The target was a HAD family hydrolase from Solirubrobacter.

Target sequence: MQRSDERWITFDCYGTLLDWQTAFRRILEPVADGRIEDLVHAFHAVEPEVQRDAPTASYKAILLEGVARASQRIGLDLAPADQERIVTEWGTIEAFPDTPGALGALRDAGWKLGILTNCDNDLFESTRAALGVEIDCVVTAEEIHSYKPALGHFEVFEARTGVDRANWVHAAVAWWHDMVPARDLGLRRVWVDREHSGHDASIVTAHIHDMASLPATVASL

Starting nanobody (VHH), numbered sequentially along the chain: QVQLQESGGGLVQAGGSLRLSCAASGRTFSIKSMGWFRQAPGKEREFVAAIRLKSGSTYDADSVKGRFAISRDNAKNTVYLQMNSLKPEDTAVYYCAASVFLAGLDREEFYQYWGQGTQVTVSS

Predicted complex (target, then binder):
């Protein structure tokens, strides 16, 4: 396979480009009986447990089970219809305010845009328009039957696009799911540390805190 | 692996009652919920009722609400479906199912283990 001369920047989607946590609160608050922050906290505690218990489950199944376990832990025991809101209203997730402008600026600068996401096809498609620009290549967990930090997303993307790794930058919020595998592959990697999560930034190519900084950052790499 | 054994099916007159049982055996410690589905001739299999084993919370399909009740006996690893005020349209093969999930109680794809089914026939 001949390698492409095209420059690619790949992203994680939810938490990096799209503000799924704000949407999670909005979607579930009506059924949280005044306890949405307890539910959010419990969800973050149980989601890794669900992934370990069912590593082959769809992302929709992981979301639904995470909400179910979280609600039970805090004493809500939500009915199926209430749990379903996280899936049925997923399409209402909005971009972070800085996302459309940053993606537009990258495209104007000649970058091809890719997304490597631990999500289902239909859930991703329901939120695609919120990005505000066309995405040139998307690899979902559903499509490849694998979840980051396993390397499948990166390997399928590389094979599909023919990108030379020297022309490939990966940008994401997640340390374990994105920065670590990108490092292991030797990719230039920009940590978009919206959450200030405290990992050792000396091992990433650049450390920023929002998408607004990203176009200038990748121009200087 | 989990094995499920249904019992209690049979022939009953409209307006009558039946109680179905489903005993689980094998690696049951991982099971978080159990449910009943049914399939009438020529129709898709449909959700009937489910129970979360730890909390005891139950959920029923609209078509059986107020007539059927699912319950559990965790000491025996058994769930029951009490079916009252039976109608000819309740005629179906009834399947017990078990899941390692709390979610997706009304969706058959969320259940990993299935019984062989038991026939319920309601005559007019």
């Amino acid at each position: 396979m001949q390698r492409s001369d095209e420059r690619w920047i790949t992203f994680d989607c939810y938490g990096t480009l799209l503000d799924w946590q704000t949407a999670f609160r909005r979607i579930l608050e009506p059924v949280a009986d005044g306890r949405i922050e307890d539910l959010v906290h419990a969800f973050h505690a149980v989601e890794p447990e669900v992934q370990r218990d069912a590593p082959t489950a769809s992302y929709k199944a992981i979301l639904l089970e995470g909400v179910a376990r979280a609600s039970q832990r805090i004493g809500l025991d939500l009915a199926p219809a209430d749990q379903e809101r996280i899936v049925t209203e997923w399409g209402t997730i909005e971009a972070f305010p800085d996302t459309p402008g940053a993606l537009g600026a990258l495209r104007d600068a000649g970058w091809k845009l890719g997304i490597l996401t631990n999500c289902d096809n239909d859930l991703f498609e329901s939120t695609r328009a919120a990005l505000g620009v066309e995405i040139d290549c998307v690899v979902t967990a559903e499509e490849i039957h694998s979840y980051k930090p396993a390397l499948g997303h990166f390997e399928v993307f590389e094979a599909r696009t023919g990108v030379d790794r020297a022309n490939w930058v990966h940008a994401a919020v997640a340390w374990w799911h994105d920065m670590v595998p990108a490092r292991d592959l030797g990719l230039r990697r920009v940590w978009v540390d919206r959450e200030h999560s405290g990992h050792d930034a000396s091992i990433v190519t650049a450390h920023i805190h929002d998408m607004a900084s990203l176009p200038a950052t990748v121009a200087s790499l | 692996q989990v094995q499920l054994q249904e019992s209690g099916g049979g022939l009953v007159q409209a307006g009558g009652s039946l109680r179905l049982s489903c005993a689980a055996s094998g690696r049951t410690f991982s099971i978080k919920s159990m449910g009943w589905f049914r399939q009438a001739p020529g129709k898709e299999r449909e959700f009937v009722a489910a129970i979360r084993l730890k909390s005891g919370s139950t959920y029923d399909a609209d078509s059986v609400k107020g007539r059927f009740a699912i319950s559990r006996d965790n000491a025996k690893n058994t769930v029951y479906l009490q079916m009252n005020s039976l109608k000819p349209e309740d005629t179906a093969v009834y399947y017990c199912a078990a899941s390692v999930f709390l979610a997706g109680l009304d969706r058959e794809e969320f259940y990993q283990y299935w019984g062989q089914g038991t026939q319920v026939t309601v005559s007019s």

All structures and outcomes were computed predictions, and none was tested experimentally.

The first mutant combined p.Ser57Asn in the binder's CDR2 with p.Phe101Leu in CDR3. Ser57 had no stable target contact, whereas Phe101 lay against target Ala54, Ala57, Ala61 and Glu65. The predicted effect on binding was negative, and the starting design remained the current lead. The mutant could not be placed reliably on the target. Leucine may have covered the alanine-rich patch less well than an aromatic ring, although the two changes were not separated.

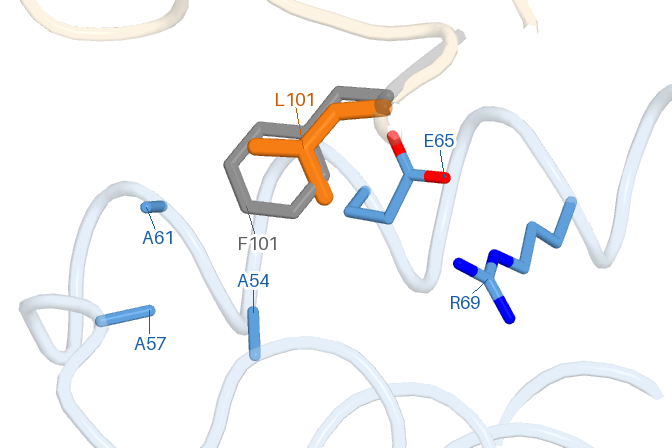
Binder change p.Phe101Leu, with the old side chain in gray, the new in orange, and target Ala54, Ala57, Ala61, Glu65 and Arg69 in blue. In every panel, a dashed line is a polar contact in that particular model; some don't hold up in repeat predictions, and the text doesn't count them.

The change p.Leu105Phe replaced a CDR3 residue that had no persistent target contact. It was predicted to be roughly neutral for binding and was not kept. Phenylalanine found no steady partner either, suggesting that its extra bulk added little to the interface.

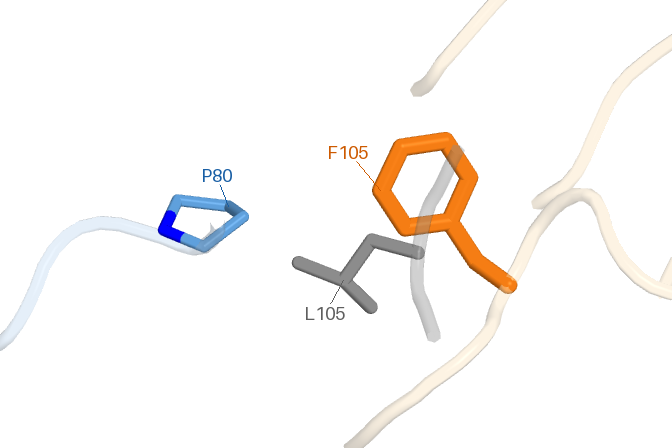
Binder change p.Leu105Phe, shown with target Pro80.

The next mutant paired p.Ser57Asn with p.Leu102Phe. Ser57 lacked a stable partner, while Leu102 in CDR3 rested on target Ala68 and Arg69 and hydrogen-bonded through its backbone to target Glu65. The modelled interaction with the target was less favorable, and the lead was unchanged. No dependable binding mode emerged. A rigid ring might have fitted this helical surface poorly, but Asn57, shared with the first mutant, could equally have been responsible.

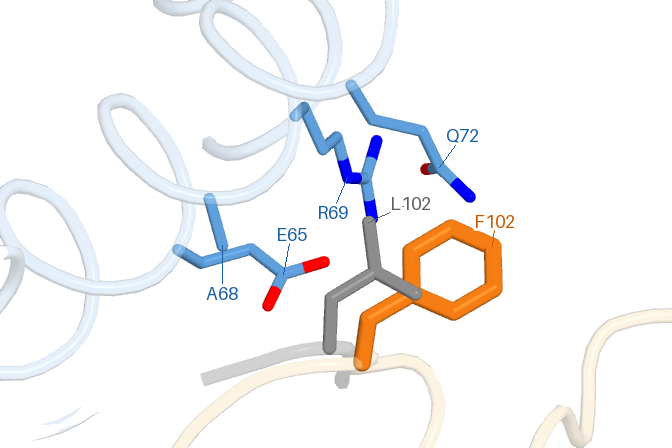
Binder change p.Leu102Phe, with target Glu65, Ala68, Arg69 and Gln72.

Two CDR3 changes, p.Val100Gln and p.Asp106Ala, were made together. Val100 had grazed target Glu65 and Arg69, and Asp106 had sat near the likewise negative target Glu84. The computed effect on binding was positive, and this mutant became the current lead. Gln100 only brushed target Ala54 and Glu65, and Ala106 made no lasting contact. Elsewhere, binder Arg52 gained a hydrogen bond to target Gln83, and binder Arg107 settled against target Leu64. Relief of charge repulsion was a plausible explanation, although neither change was tested alone.

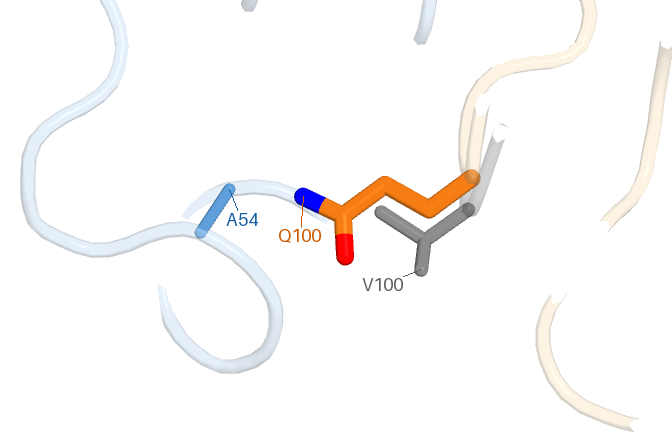
Binder change p.Val100Gln, shown with target Ala54.

The change p.Ser57Thr altered a serine that, in the current lead, hydrogen-bonded to target Asp77. It was predicted to be favorable for binding and was carried forward. Thr57 lay against target Pro80 instead, and binder Leu102 added packing against target Glu65. Threonine's extra methyl group probably suited the nonpolar proline ring, outweighing the lost hydrogen bond.

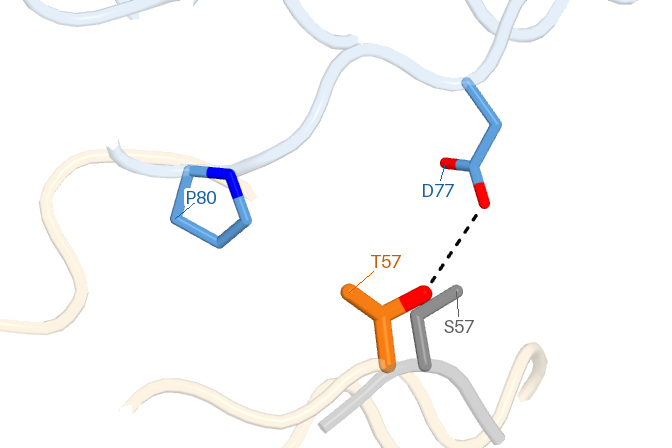
Binder change p.Ser57Thr, with target Asp77 and Pro80.

Another mutant carried p.Leu102Ser and p.Arg107Tyr, both in CDR3. Leu102 had contacted target Glu65, Ala68, Arg69 and Gln72, while Arg107 had lain across target Leu64 and Glu84, forming a salt bridge with the latter. For the modelled interaction with the target, the pair was strongly unfavorable, and it was discarded. The complex could not be predicted with confidence. Tyrosine could not preserve the salt bridge and serine offered less packing surface, so either loss may have contributed.

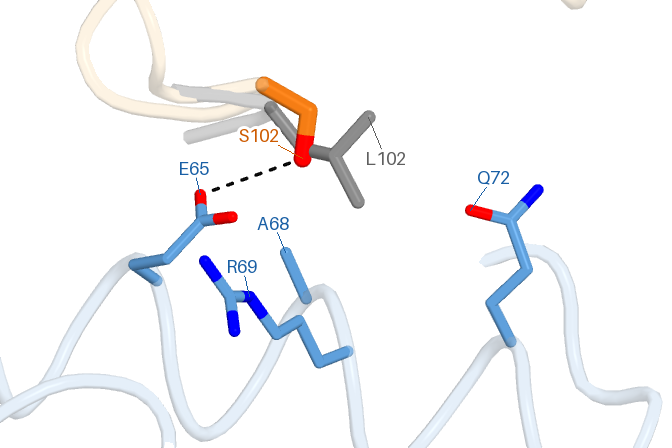
Binder change p.Leu102Ser, with target Glu65, Ala68, Arg69 and Gln72.

The changes p.Tyr59Phe and p.Phe101Met followed. Tyr59 in CDR2 had rested on target Pro80, and Phe101 on target Ala54, Ala61 and Glu65. Their predicted effect on binding was negative, and neither was retained. Phe59 touched target Ala79 and Pro80, but Met101 kept only Glu65. Binder Ser55 gained a hydrogen bond to target Asp77, and packing against target Glu65 shifted from binder Leu102 to Ala103. Uncovering the target's Ala54 and Ala61 may have cost more than the new contacts returned.

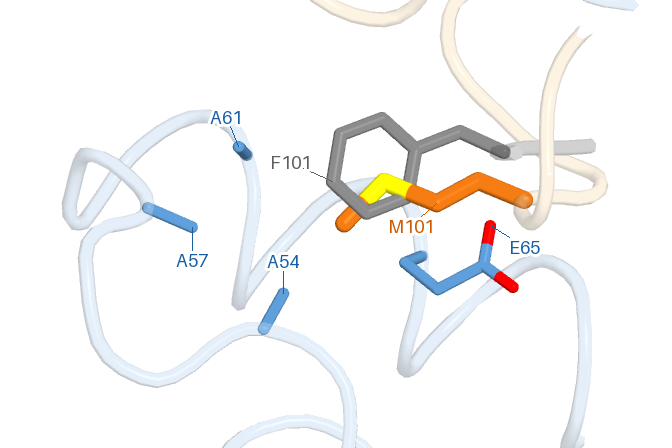
Binder change p.Phe101Met, with target Ala54, Ala57, Ala61 and Glu65.

Next, p.Arg52Tyr in CDR2 was combined with p.Ala103Glu in CDR3. Arg52 had hydrogen-bonded to target Gln83, while Ala103 had sat against target Leu64 with a backbone hydrogen bond to target Glu65. The combination was computed to be highly unfavorable for binding and was dropped. No reliable placement was obtained. Glutamate may have been too large for the alanine's site and repelled by target Glu65, though a contribution from the tyrosine could not be excluded.

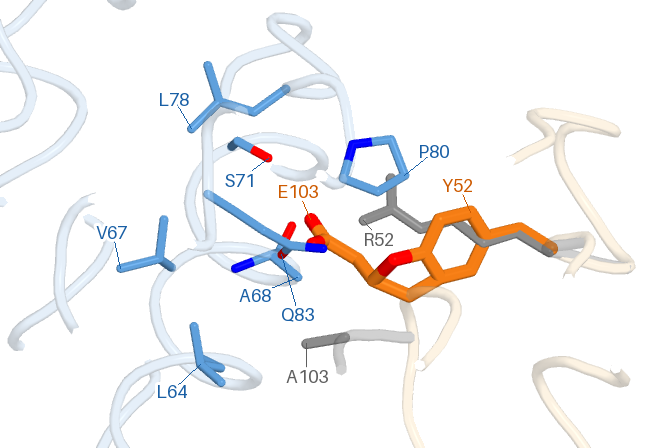
Binder changes p.Ala103Glu and p.Arg52Tyr overlaid on the earlier design's pose, with target Leu64, Val67, Ala68, Ser71, Leu78, Pro80 and Gln83.

A further mutant joined p.Ile31Thr to p.Leu102Gln. Ile31 in CDR1 had no consistent target contact, whereas Leu102 spanned target Glu65, Ala68, Arg69 and Gln72. The predicted interaction with the target was more favorable, making this the current lead. Gln102 kept the backbone bond to Glu65 and the packing against Ala68, and formed a hydrogen bond to target Gln72. Thr31 remained without a partner. The new polar pairing was therefore the likelier cause, although it was not isolated.

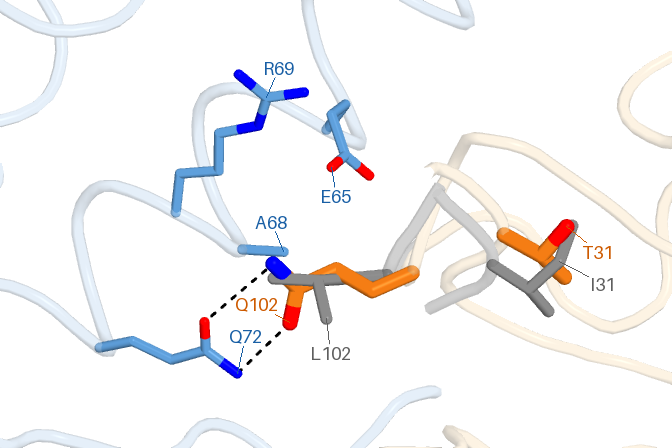
Binder changes p.Leu102Gln and p.Ile31Thr, with target Glu65, Ala68, Arg69 and Gln72.

The single change p.Ala103Ile enlarged the residue that touched target Leu64 and bonded through its backbone to target Glu65. Its computed effect on binding was strongly negative, and alanine was kept. The binder no longer adopted a well-defined position. Together with the glutamate result, this suggested that position 103 lay too close to the target helix to accept a large side chain.

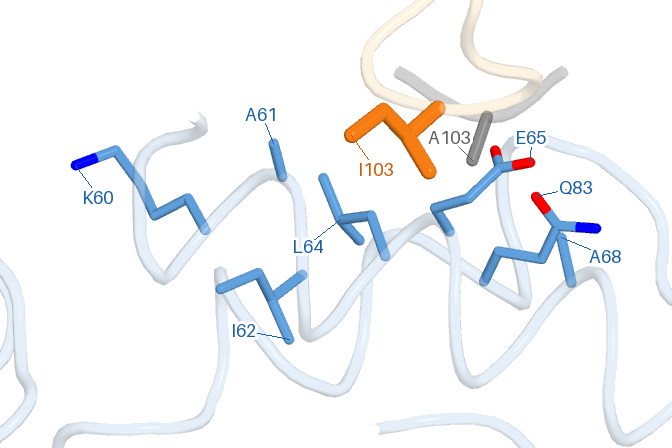
Binder change p.Ala103Ile overlaid on the earlier design's pose, with target residues including Ala61, Leu64, Glu65 and Ala68.

The changes p.Thr57Trp and p.Phe101Gln were then paired. Thr57 had contacted target Pro80, and Phe101 had covered target Ala54, Ala61 and Glu65. The pair was predicted to be very unfavorable for binding, and the lead stood. No trustworthy arrangement was found. Polar glutamine was probably a poor match for the alanines, and tryptophan may have been too bulky beside the proline, but their shares were unresolved.

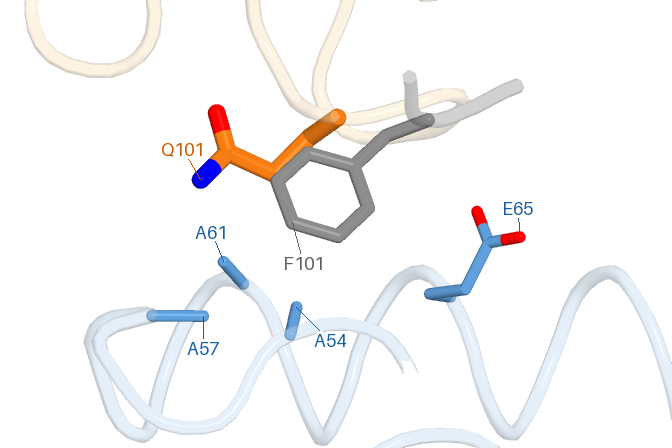
Binder change p.Phe101Gln, with target Ala54, Ala57, Ala61 and Glu65.

The change p.Arg107Leu replaced the arginine that lay against target Leu64 and formed a salt bridge with target Glu84. The modelled interaction with the target was far less favorable, so arginine was retained. The mutant's binding mode was uncertain. As with tyrosine at this position, nonpolar surface apparently could not substitute for a long, positively charged side chain.

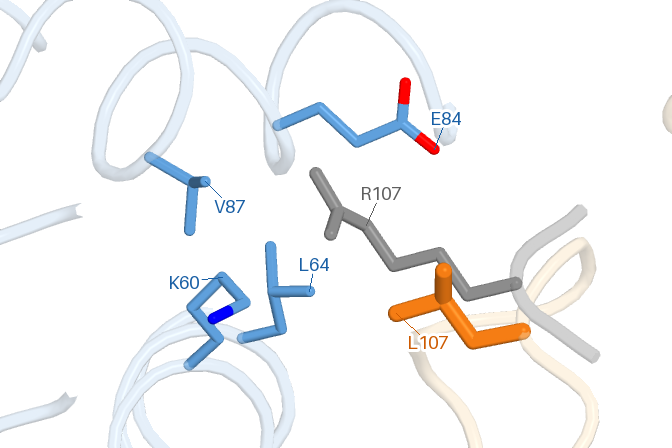
Binder change p.Arg107Leu, with target Lys60, Leu64, Glu84 and Val87.

In CDR3, p.Phe110Asn replaced a ring that rested on target Lys60, Ala61 and Leu64. The expected effect on binding was negative, and the change was not adopted. Asn110 only skimmed Ala61. Binder Arg52 also lost its bond to target Gln83, and binder Thr57 and Leu105 lost contact with target Pro80. The ring thus seemed both to bury nonpolar surface and to steady the binder's orientation.

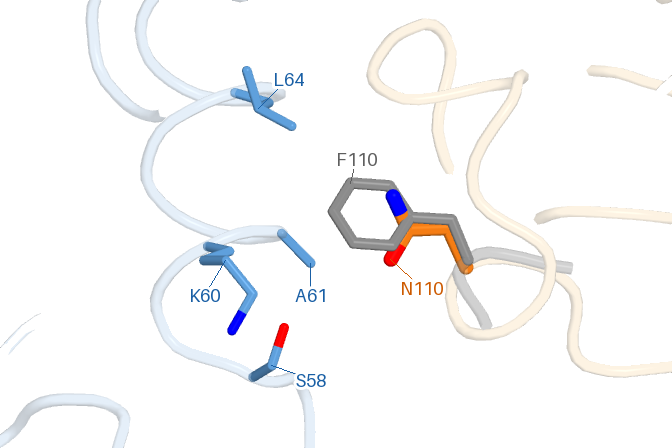
Binder change p.Phe110Asn, with target Ser58, Lys60, Ala61 and Leu64.

Two CDR2 changes, p.Arg52Thr and p.Tyr59Met, were made together. Arg52 had hydrogen-bonded to target Gln83, and Tyr59 had lain against target Pro80. The pair was predicted to be favorable for binding and entered the lead. Thr52 had no stable target contact, and Met59 only grazed Pro80, so the contacts did not explain the gain.

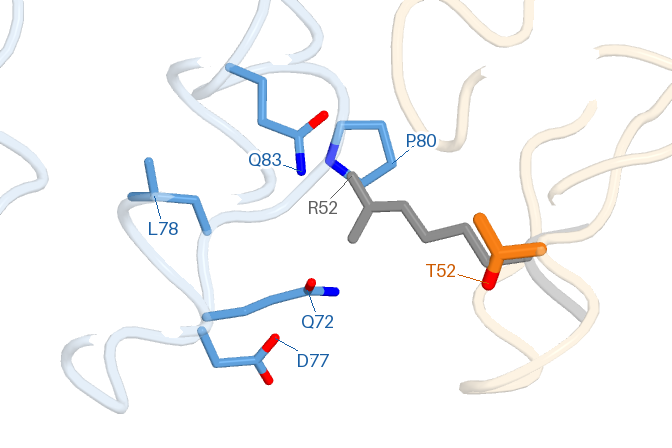
Binder change p.Arg52Thr, with target Gln72, Asp77, Leu78, Pro80 and Gln83.

This mutant was the best design overall, with a confidently modelled interface and far better predicted binding than the starting nanobody. It carried p.Ile31Thr, p.Arg52Thr, p.Ser57Thr, p.Tyr59Met, p.Val100Gln, p.Leu102Gln and p.Asp106Ala.

Final sequence: QVQLQESGGGLVQAGGSLRLSCAASGRTFSTKSMGWFRQAPGKEREFVAAITLKSGTTMDADSVKGRFAISRDNAKNTVYLQMNSLKPEDTAVYYCAASQFQAGLAREEFYQYWGQGTQVTVSS

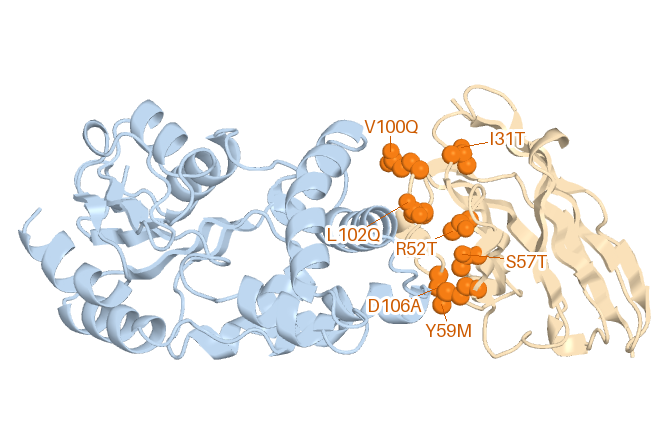
The final complex, with the target in pale blue, the binder in pale orange, and side chains that differ from the start as orange spheres.

Overall, the predictions favored a binder that engaged this mostly helical site through CDR3. They favored phenylalanine at binder position 101, over target Ala54, Ala61 and Glu65, and at 110, over target Lys60, Ala61 and Leu64. They also favored a small Ala103 against target Leu64, a positive Arg107 paired with target Glu84, and backbone hydrogen bonds from positions 102 and 103 to target Glu65. Binder Thr57 against target Pro80 helped, as probably did Gln102 bonded to target Gln72. The clearest things to avoid were bulk at binder position 103, loss of the charge at 107 and loss of the ring at 110. Replacing Phe101 or keeping an acidic residue at 106 also appeared unfavorable, although that evidence came only from paired changes.